Nanobody design against a DUF1877 family protein

The target is a DUF1877 family protein from Actinomycetes, possibly a single domain of it. Its binding site combines strands carrying hydrophobic side chains with loops and helices bearing several acidic ones.

Target sequence: MGVLFDYFAAASDEEAASVIDRVGGPGSPETMVAPPEGRQRGIFGRKRRAPEPAVSAAPDLVVYDTLSVKGIDPVVQLGTLEELLTGRPYDDVVDDPRSGHHLAMRDGGERLVFTLTDPLTAALAEASDETLERVAGPWSETEEFWNAADPSDLAEFLKELAGLAQRAQAGDQKLYCWVSV

Starting nanobody (VHH): EVQLVESGGGLVRAGGSLRLSCAASLRPGFSRNYAMGWFRQDPGKEREFVAAISWIQGFTSYPDSVKGRFTISKDNARNAVYLQMNNLKPEDTAVYYCAVGRIMIRLPSFYKYWGQGTQVTVSS

In silico complex, binder last:
């Protein structure tokens, strides 16, 4: 069973980190983690500095622009993608402090939020469909895919990820990745 | 080319302690954004997650079966990780493998490089 990775756009690292507590990830309208003590009191008596758990008003929650994919991780697979799209050697790509950076973690590593780099986001936003199709072949052949990746499926993912990058740049946002194991 | 060498296994009585070591020989330019972990395996079973640490930030992860008894730590200068195992139980008997992987996730499929393993035997 493959792991789902949710790539999403957010306005800041602080906002993206808060996604760690979302039920079902950044594209879900539901959130709120049960209190650590196993009891919930704040919803009725209000002094709560507690999050507003919407019993019926889920529309108040931000639903992030999100792309879900199976088995494409934001550290090594996106690092090799960045090399292919930018021409920068992999070693230089991963020296970027945002490359695969663990922005947030919960439950001993069962939920994580990662940053993506600004150069990768820019390269994705500027790439033509023809460029993404051309990159998908070599990318599918990197060791991390174990020859199991279909270049056509990767090209479609890349086009969707490029669209997300374009929308993020238009909104002065950055890209992130949420994963729950 | 990445090579991992485990050491520190052996025979110990229940309630005792062992410290496993794993030294990594990483190729030049290997990502600083890697994770190292420990897995263990009984014959005929899949590898079971024991502990992991993210290399840069030092975040750690453990399953409930070892939490509070086992501690993973790292030595950045030596590219090494350690597993301190306290209050050992017969159920901890297994071959312990060191692994290096892409991200700190509990699944073996995210760890590409593996050591040869070191036997840990806990007698009653």
């Amino acid at each position: 069973m493959g792991v789902l990775f949710d790539y999403f756009a957010a306005a800041s690292d602080e906002e993206a980190a808060s996604v760690i507590d979302r039920v079902g990830g950044p594209g879900s309208p539901e959130t709120m983690v049960a209190p650590p003590e196993g009891r919930q009191r704040g919803i009725f008596g209000r002094k709560r500095r507690a999050p507003e758990p919407a019993v019926s008003a889920a529309p108040d929650l931000v639903v992030y622009d999100t792309l879900s994919v199976k088995g494409i991780d934001p550290v090594v697979q996106l690092g090799t993608l960045e090399e292919l799209l930018t021409g920068r050697p992999y070693d230089d790509v991963v020296d970027d402090p945002r490359s695969g950076h663990h922005l947030a973690m919960r439950d001993g590593g069962e939920r994580l939020v990662f940053t993506l780099t600004d150069p990768l986001t820019a390269a994705l936003a500027e790439a033509s469909d023809e460029t993404l199709e051309r990159v998908a072949g070599p990318w599918s052949e990197t060791e991390e895919f174990w020859n199991a990746a279909d270049p056509s499926d990767l090209a479609e993912f890349l086009k969707e990820l490029a669209g997300l990058a374009q929308r993020a740049q238009a909104g002065d946002q950055k890209l992130y990745c949420w994963v729950s194991v | 080319e990445v090579q991992l060498v485990e050491s520190g296994g052996g025979l110990v009585r229940a309630g005792g302690s062992l410290r496993l070591s794993c030294a990594a020989s990483l190729r030049p330019g290997f990502s600083r954004n890697y994770a190292m972990g420990w897995f263990r395996q009984d014959p005929g079973k899949e590898r079971e997650f024991v502990a992991a640490i993210s290399w840069i930030q030092g975040f750690t992860s453990y399953p409930d079966s070892v939490k509070g008894r086992f501690t993973i730590s790292k030595d950045n200068a030596r590219n090494a990780v350690y597993l301190q195992m306290n209050n050992l139980k017969p159920e901890d008997t297994a071959v312990y493998y060191c692994a290096v992987g892409r991200i700190m996730i509990r699944l073996p499929s995210f760890y590409k490089y593996w050591g040869q393993g070191t036997q840990v035997t806990v007698s009653s």

Both chains are numbered sequentially, without an antibody numbering scheme. All structures and effects come from computation rather than experiment. Each step mutates the template, the best nanobody so far, and is compared with it.

Step 1. P28Y/K112R changes Pro28 in CDR1, which has no steady target contact, and Lys112 in CDR3, which grazes target Glu143. The predicted effect is positive, and both mutations enter the template. Arg112 forms a salt bridge with Glu143, probably helped by its longer reach, while Tyr28 makes no steady contact in this model. Elsewhere, binder Arg106 loses its salt bridge to target Glu110.

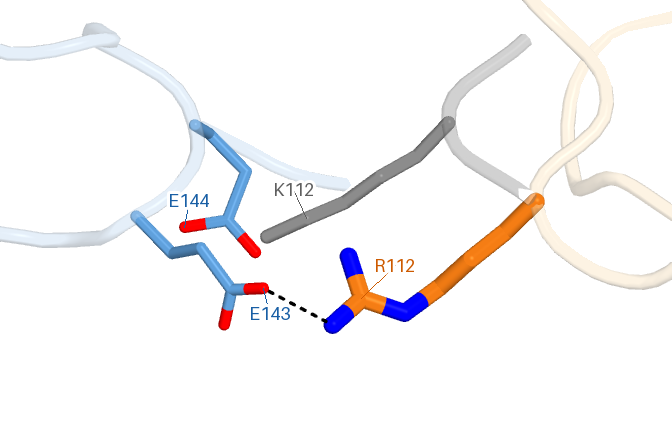
K112R near target Glu143 and Glu144, with the old side chain gray, the new one orange and target residues blue. Throughout, dashed lines are the polar contacts of just the one model drawn; some don't hold up in repeat predictions, and the text doesn't count them.

Step 2. F59W/I103L/F110Y alters three hydrophobic residues. Phe59 in CDR2 lies against target His102 through Met105; in CDR3, Ile103 touches target Asp73, Val75 and Phe114, and Phe110 touches target Val3. The combination is expected to enhance affinity and is kept. Trp59 retains the same partners, Leu103 adds target Pro74, and Tyr110 adds target Phe5 and Asp73. Fuller coverage of this largely nonpolar surface probably helps, though no mutation can be credited individually.

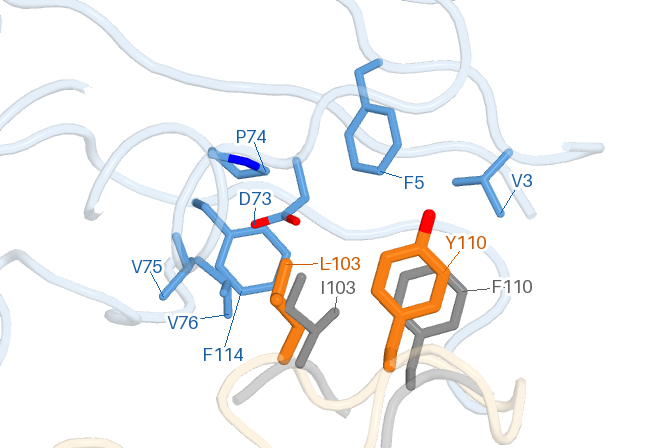
I103L and F110Y among target Val3, Phe5, Asp73, Pro74, Val75 and Phe114.

Step 3. Y28K/Q57D/M104F touches all three CDRs. In the current template, Tyr28 hydrogen bonds to target Asp91, Gln57 lies against target His101 and His102, and Met104 against target His102 and Met105. The predicted effect is strongly negative, so the template stands. Phe104 keeps both packing partners, but Lys28 loses Asp91, Asp57 only brushes the histidines, and the hydrogen bonds from positions 57 and 104 to His102 disappear. Aspartate may be too short, and poorly suited to an acidic target.

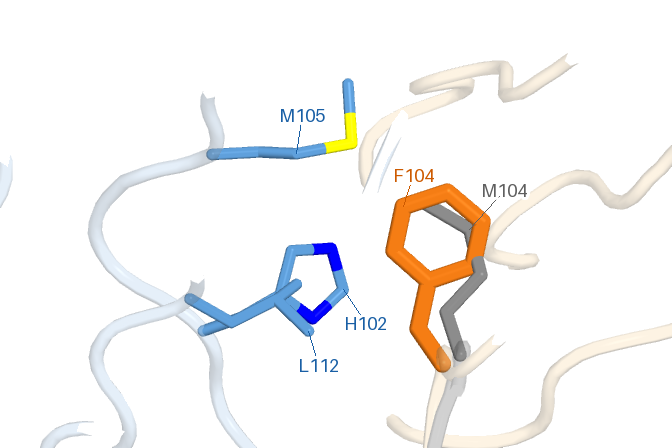
M104F beside target His102, Met105 and Leu112.

Step 4. Y34F removes the hydroxyl from a CDR1 tyrosine with no steady target contact. This is expected to reduce affinity sharply and is discarded. Phe34 makes no contact either, but binder Tyr28 and Arg32 both let go of target Asp91. The hydroxyl may support the loop's shape, although the contacts do not settle this.

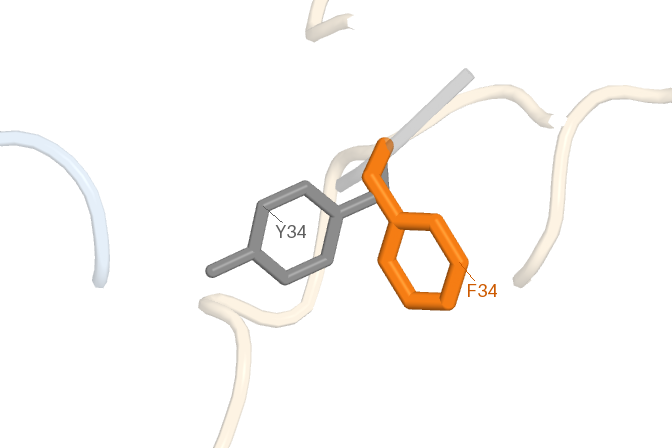
Y34F, with no target residue close enough to be drawn.

Step 5. Y28K/I105L/R106D replaces Tyr28, the partner of target Asp91, and two CDR3 residues. Ile105 rests on target Phe5, while Arg106 bonds to the target's Gly108 backbone and pairs with Glu110. The predicted effect is strongly negative, and the set is dropped. No reliable binding pose emerges. Repulsion between the new aspartate and Glu110 is one plausible cause.

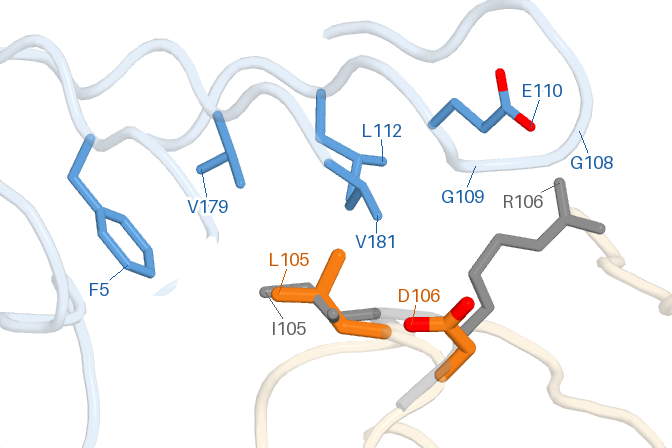
I105L and R106D near target Phe5, Gly108, Glu110 and Leu112.

Step 6. S61I/R102K changes Ser61 in CDR2, hydrogen bonded to the backbone of target Gly108, and Arg102 in CDR3, which touches target Val75, Val76, Val94 and the Ser99 backbone. A large reduction in affinity is expected, and neither is kept. Ile61 trades its hydrogen bond for packing on target Met105, Gly108 and Gly109, while Lys102 retains only Val76. Isoleucine may crowd the glycine loop, and lysine lacks arginine's broad, flat end.

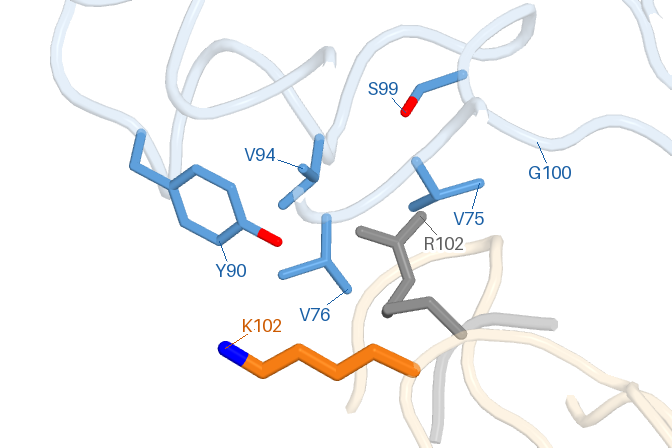
R102K near target Val75, Val76, Val94 and Ser99.

Step 7. Y28P/I56S restores the original proline in place of Tyr28, which contacts target Asp91, and shrinks Ile56, a CDR2 residue without a steady partner. The predicted effect is positive, and this becomes the template. Neither new residue holds a steady contact. Binder Arg32 loses its salt bridges to target Asp91 and Asp95, while binder Ser31 settles against target Val94 and hydrogen bonds to Asp95. CDR1 may sit better this way, but the contacts do not clearly explain the gain.

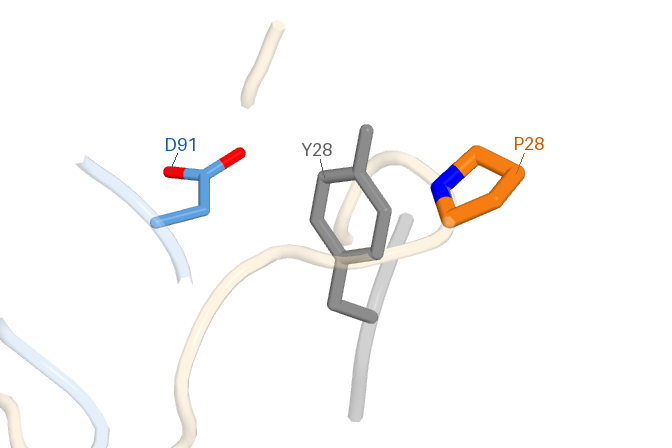
Y28P near target Asp91.

Step 8. I105M/R106H replaces Ile105, on target Phe5, and Arg106, which now bonds to the backbone of target Asp107 and Gly108 as well as pairing with Glu110. The pair is expected to reduce affinity greatly and is set aside. The complex cannot be modelled with confidence. Histidine, shorter and mostly neutral, is probably a poor substitute for arginine, though methionine may also contribute.

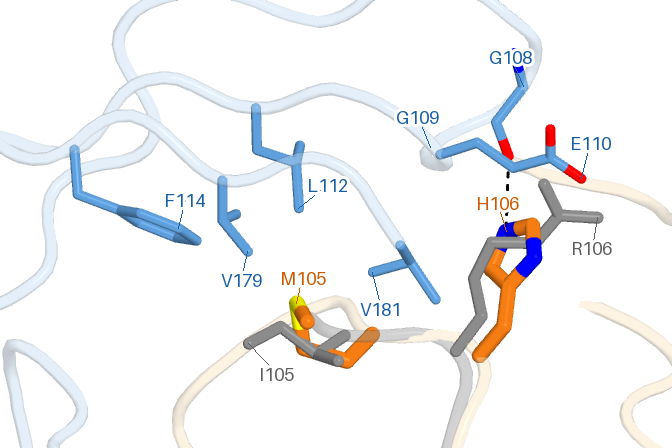
R106H and I105M near target Gly108, Glu110, Leu112 and Phe114.

Step 9. R102E/Y110W changes Arg102, against target Val75, Val76 and Val94, and Tyr110, against target Val3, Phe5 and Asp73. The template stays, as the predicted effect is strongly negative. Trp110 keeps the same partners, but Glu102 holds only Val76, and CDR1 loses contacts with target Asp91 and Asp95. Added negative charge probably suits this acidic surface badly.

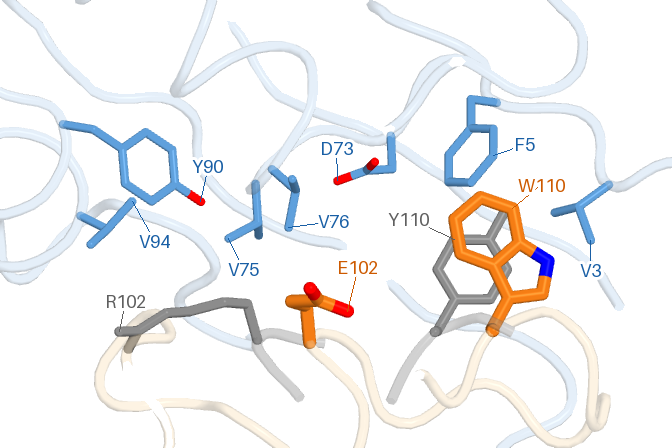
Y110W and R102E near target Val3, Phe5, Asp73, Val75 and Val76.

Step 10. G29S/L107Y/Y110W enlarges Gly29 in CDR1, which skims target Asp91, Leu107 in CDR3, which touches target Val181, and Tyr110, on target Val3, Phe5 and Asp73. Affinity is expected to fall steeply, and none is retained. Ser29 makes only glancing contacts, Tyr107 adds Val3, and Trp110 keeps its partners. CDR1 loses bonds to target Asp91, Val94 and Asp95, so the bulkier rings may shift the whole nanobody.

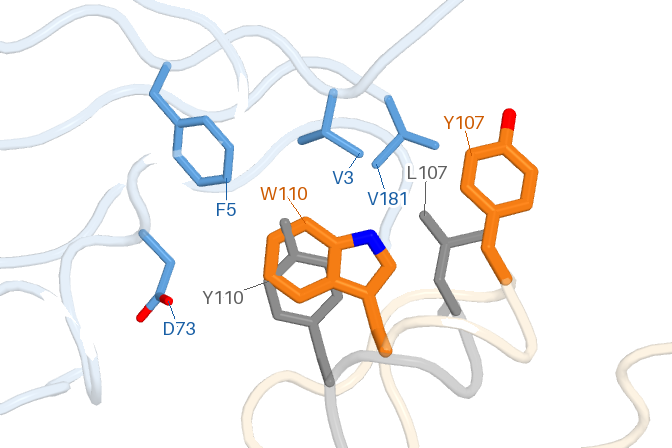
Y110W and L107Y beside target Val3, Phe5, Asp73 and Val181.

Step 11. R27S/L107A shortens Arg27 in CDR1, now salt bridged to target Asp91, and Leu107, on target Val181. The predicted effect is large and negative, leaving the template unchanged. Neither small residue keeps a steady contact, and binder Ile105 slips off target Phe5. Losing both a charge pair and a hydrophobic contact probably explains the drop.

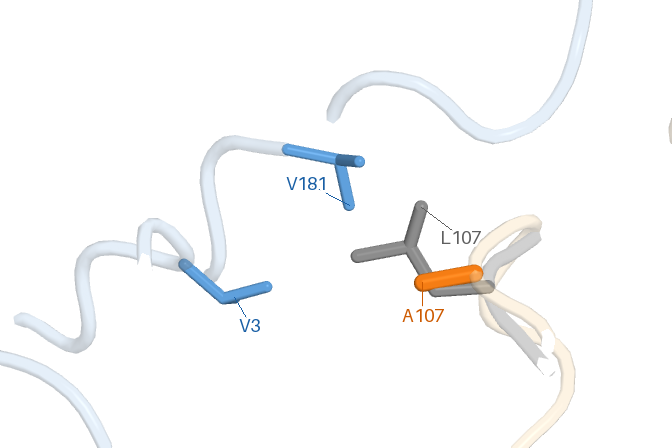
L107A near target Val3 and Val181.

Step 12. T60A/R106W/L107N replaces Thr60 in CDR2, barely in reach of target Met105, along with Arg106, on the target's Asp107 to Glu110 stretch, and Leu107, on target Val181. These mutations are expected to reduce affinity severely and are not adopted. No dependable pose is found. Tryptophan cannot supply a salt bridge, and polar asparagine is probably a poor match for valine.

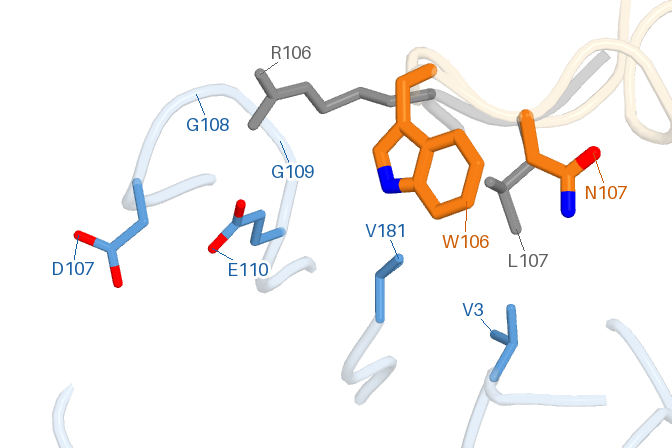
R106W and L107N near target Asp107, Gly108, Glu110 and Val181.

Step 13. R106Q changes only the arginine that bonds to the target's Asp107 and Gly108 backbone and pairs with Glu110. The predicted effect is strongly negative, and arginine stays. Gln106 keeps the Gly108 bond and touches target Gly109, but loses Asp107 and Glu110. This isolated mutation suggests that arginine's charge, reach and multiple hydrogen bond donors matter here.

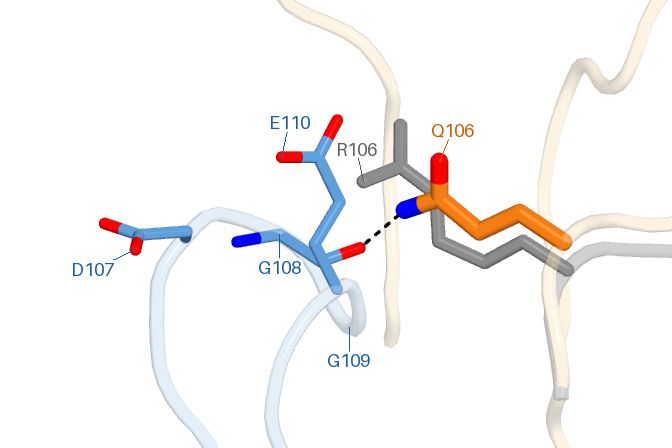
R106Q beside target Asp107, Gly108, Gly109 and Glu110.

Step 14. R106K/Y110L exchanges the same arginine and Tyr110, which covers target Val3, Phe5 and Asp73. The expected loss of affinity is large, and both are discarded. Lys106 preserves the salt bridge to target Glu110 but not the backbone bonds, and Leu110 has no steady contact. Charge alone may be insufficient at 106, but losing the aromatic ring could equally account for the result.

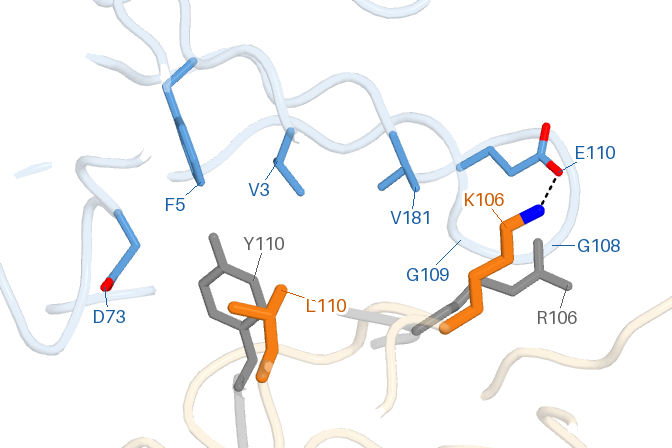
R106K and Y110L near target Val3, Phe5, Asp73, Gly108 and Glu110.

Step 15. N33S shortens a CDR1 asparagine that hydrogen bonds to the backbone of target Val94 and Asp96. Its predicted effect is strongly negative, so asparagine remains. Ser33 merely grazes target Ser99, and binder Ser31 stops packing on target Asp95. Serine is probably too short to reproduce the amide's bonds.

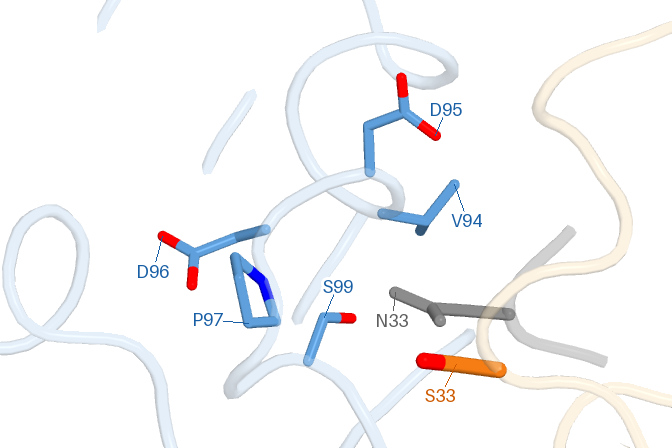
N33S near target Val94, Asp95, Asp96 and Ser99.

Step 16. S61A removes the hydroxyl from Ser61, which touches target Met105 and bonds to the backbone of target Gly108. The mutation is expected to enhance affinity and joins the template. Ala61 keeps the Met105 contact without the hydrogen bond. A small nonpolar group may suit methionine better, with the lost bond perhaps never repaying the cost of burying a hydroxyl.

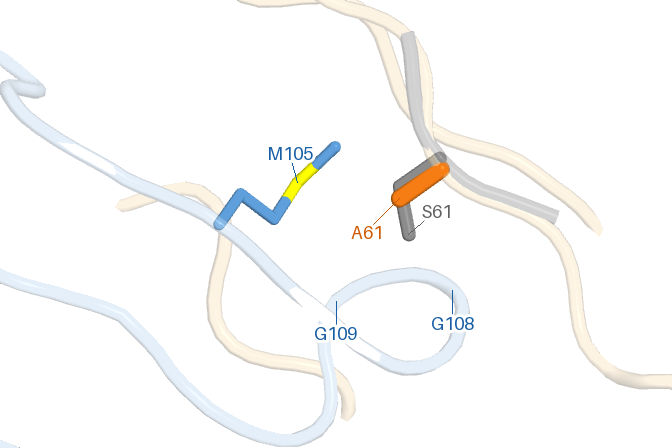
S61A beside target Met105, Gly108 and Gly109.

The best design overall carries I56S/F59W/S61A/I103L/F110Y/K112R. Its interface is modelled with confidence, and its predicted affinity is far better than the starting nanobody's.

Final sequence: EVQLVESGGGLVRAGGSLRLSCAASLRPGFSRNYAMGWFRQDPGKEREFVAAISWSQGWTAYPDSVKGRFTISKDNARNAVYLQMNNLKPEDTAVYYCAVGRLMIRLPSYYRYWGQGTQVTVSS

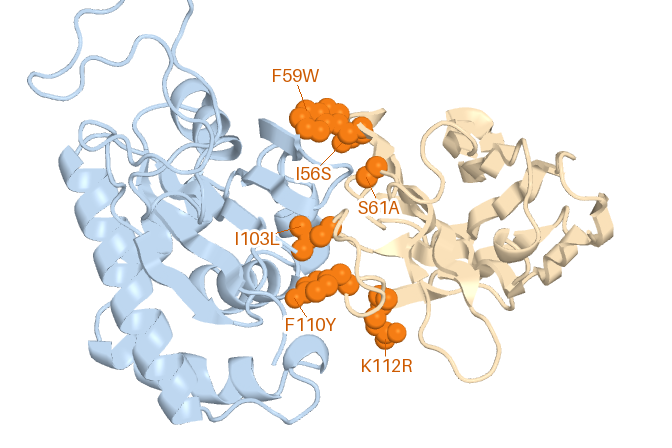
The final complex, with the target pale blue, the binder pale orange and side chains that differ from the start as orange spheres.

The predictions favor a binder that covers the target's hydrophobic patches and bonds to the acidic residues and exposed backbone around them. Single mutations give the clearest guidance: binder Arg106 for the target's Asp107 to Glu110 stretch, Asn33 for the backbone of target Val94 and Asp96, a small Ala61 against target Met105, and Tyr34 despite its lack of direct contact.

Other preferences rest on combined mutations. Binder Leu103, Ile105, Leu107 and Tyr110 supply nonpolar cover for target Val75, Phe114, Phe5, Val181 and Val3. Binder Trp59 and Met104 lie over target His102 and Met105, with polar Gln57 bonding to His101 and His102. Arginines at binder positions 27 and 112 pair with target Asp91 and Glu143, and another at 102 lies across target Val75 and Val76. The predictions argue against replacing Arg106 or shortening Asn33 and, less certainly, against acidic residues at 57 and 102, bulk at 61, and departures from leucine at 107 or tyrosine at 110.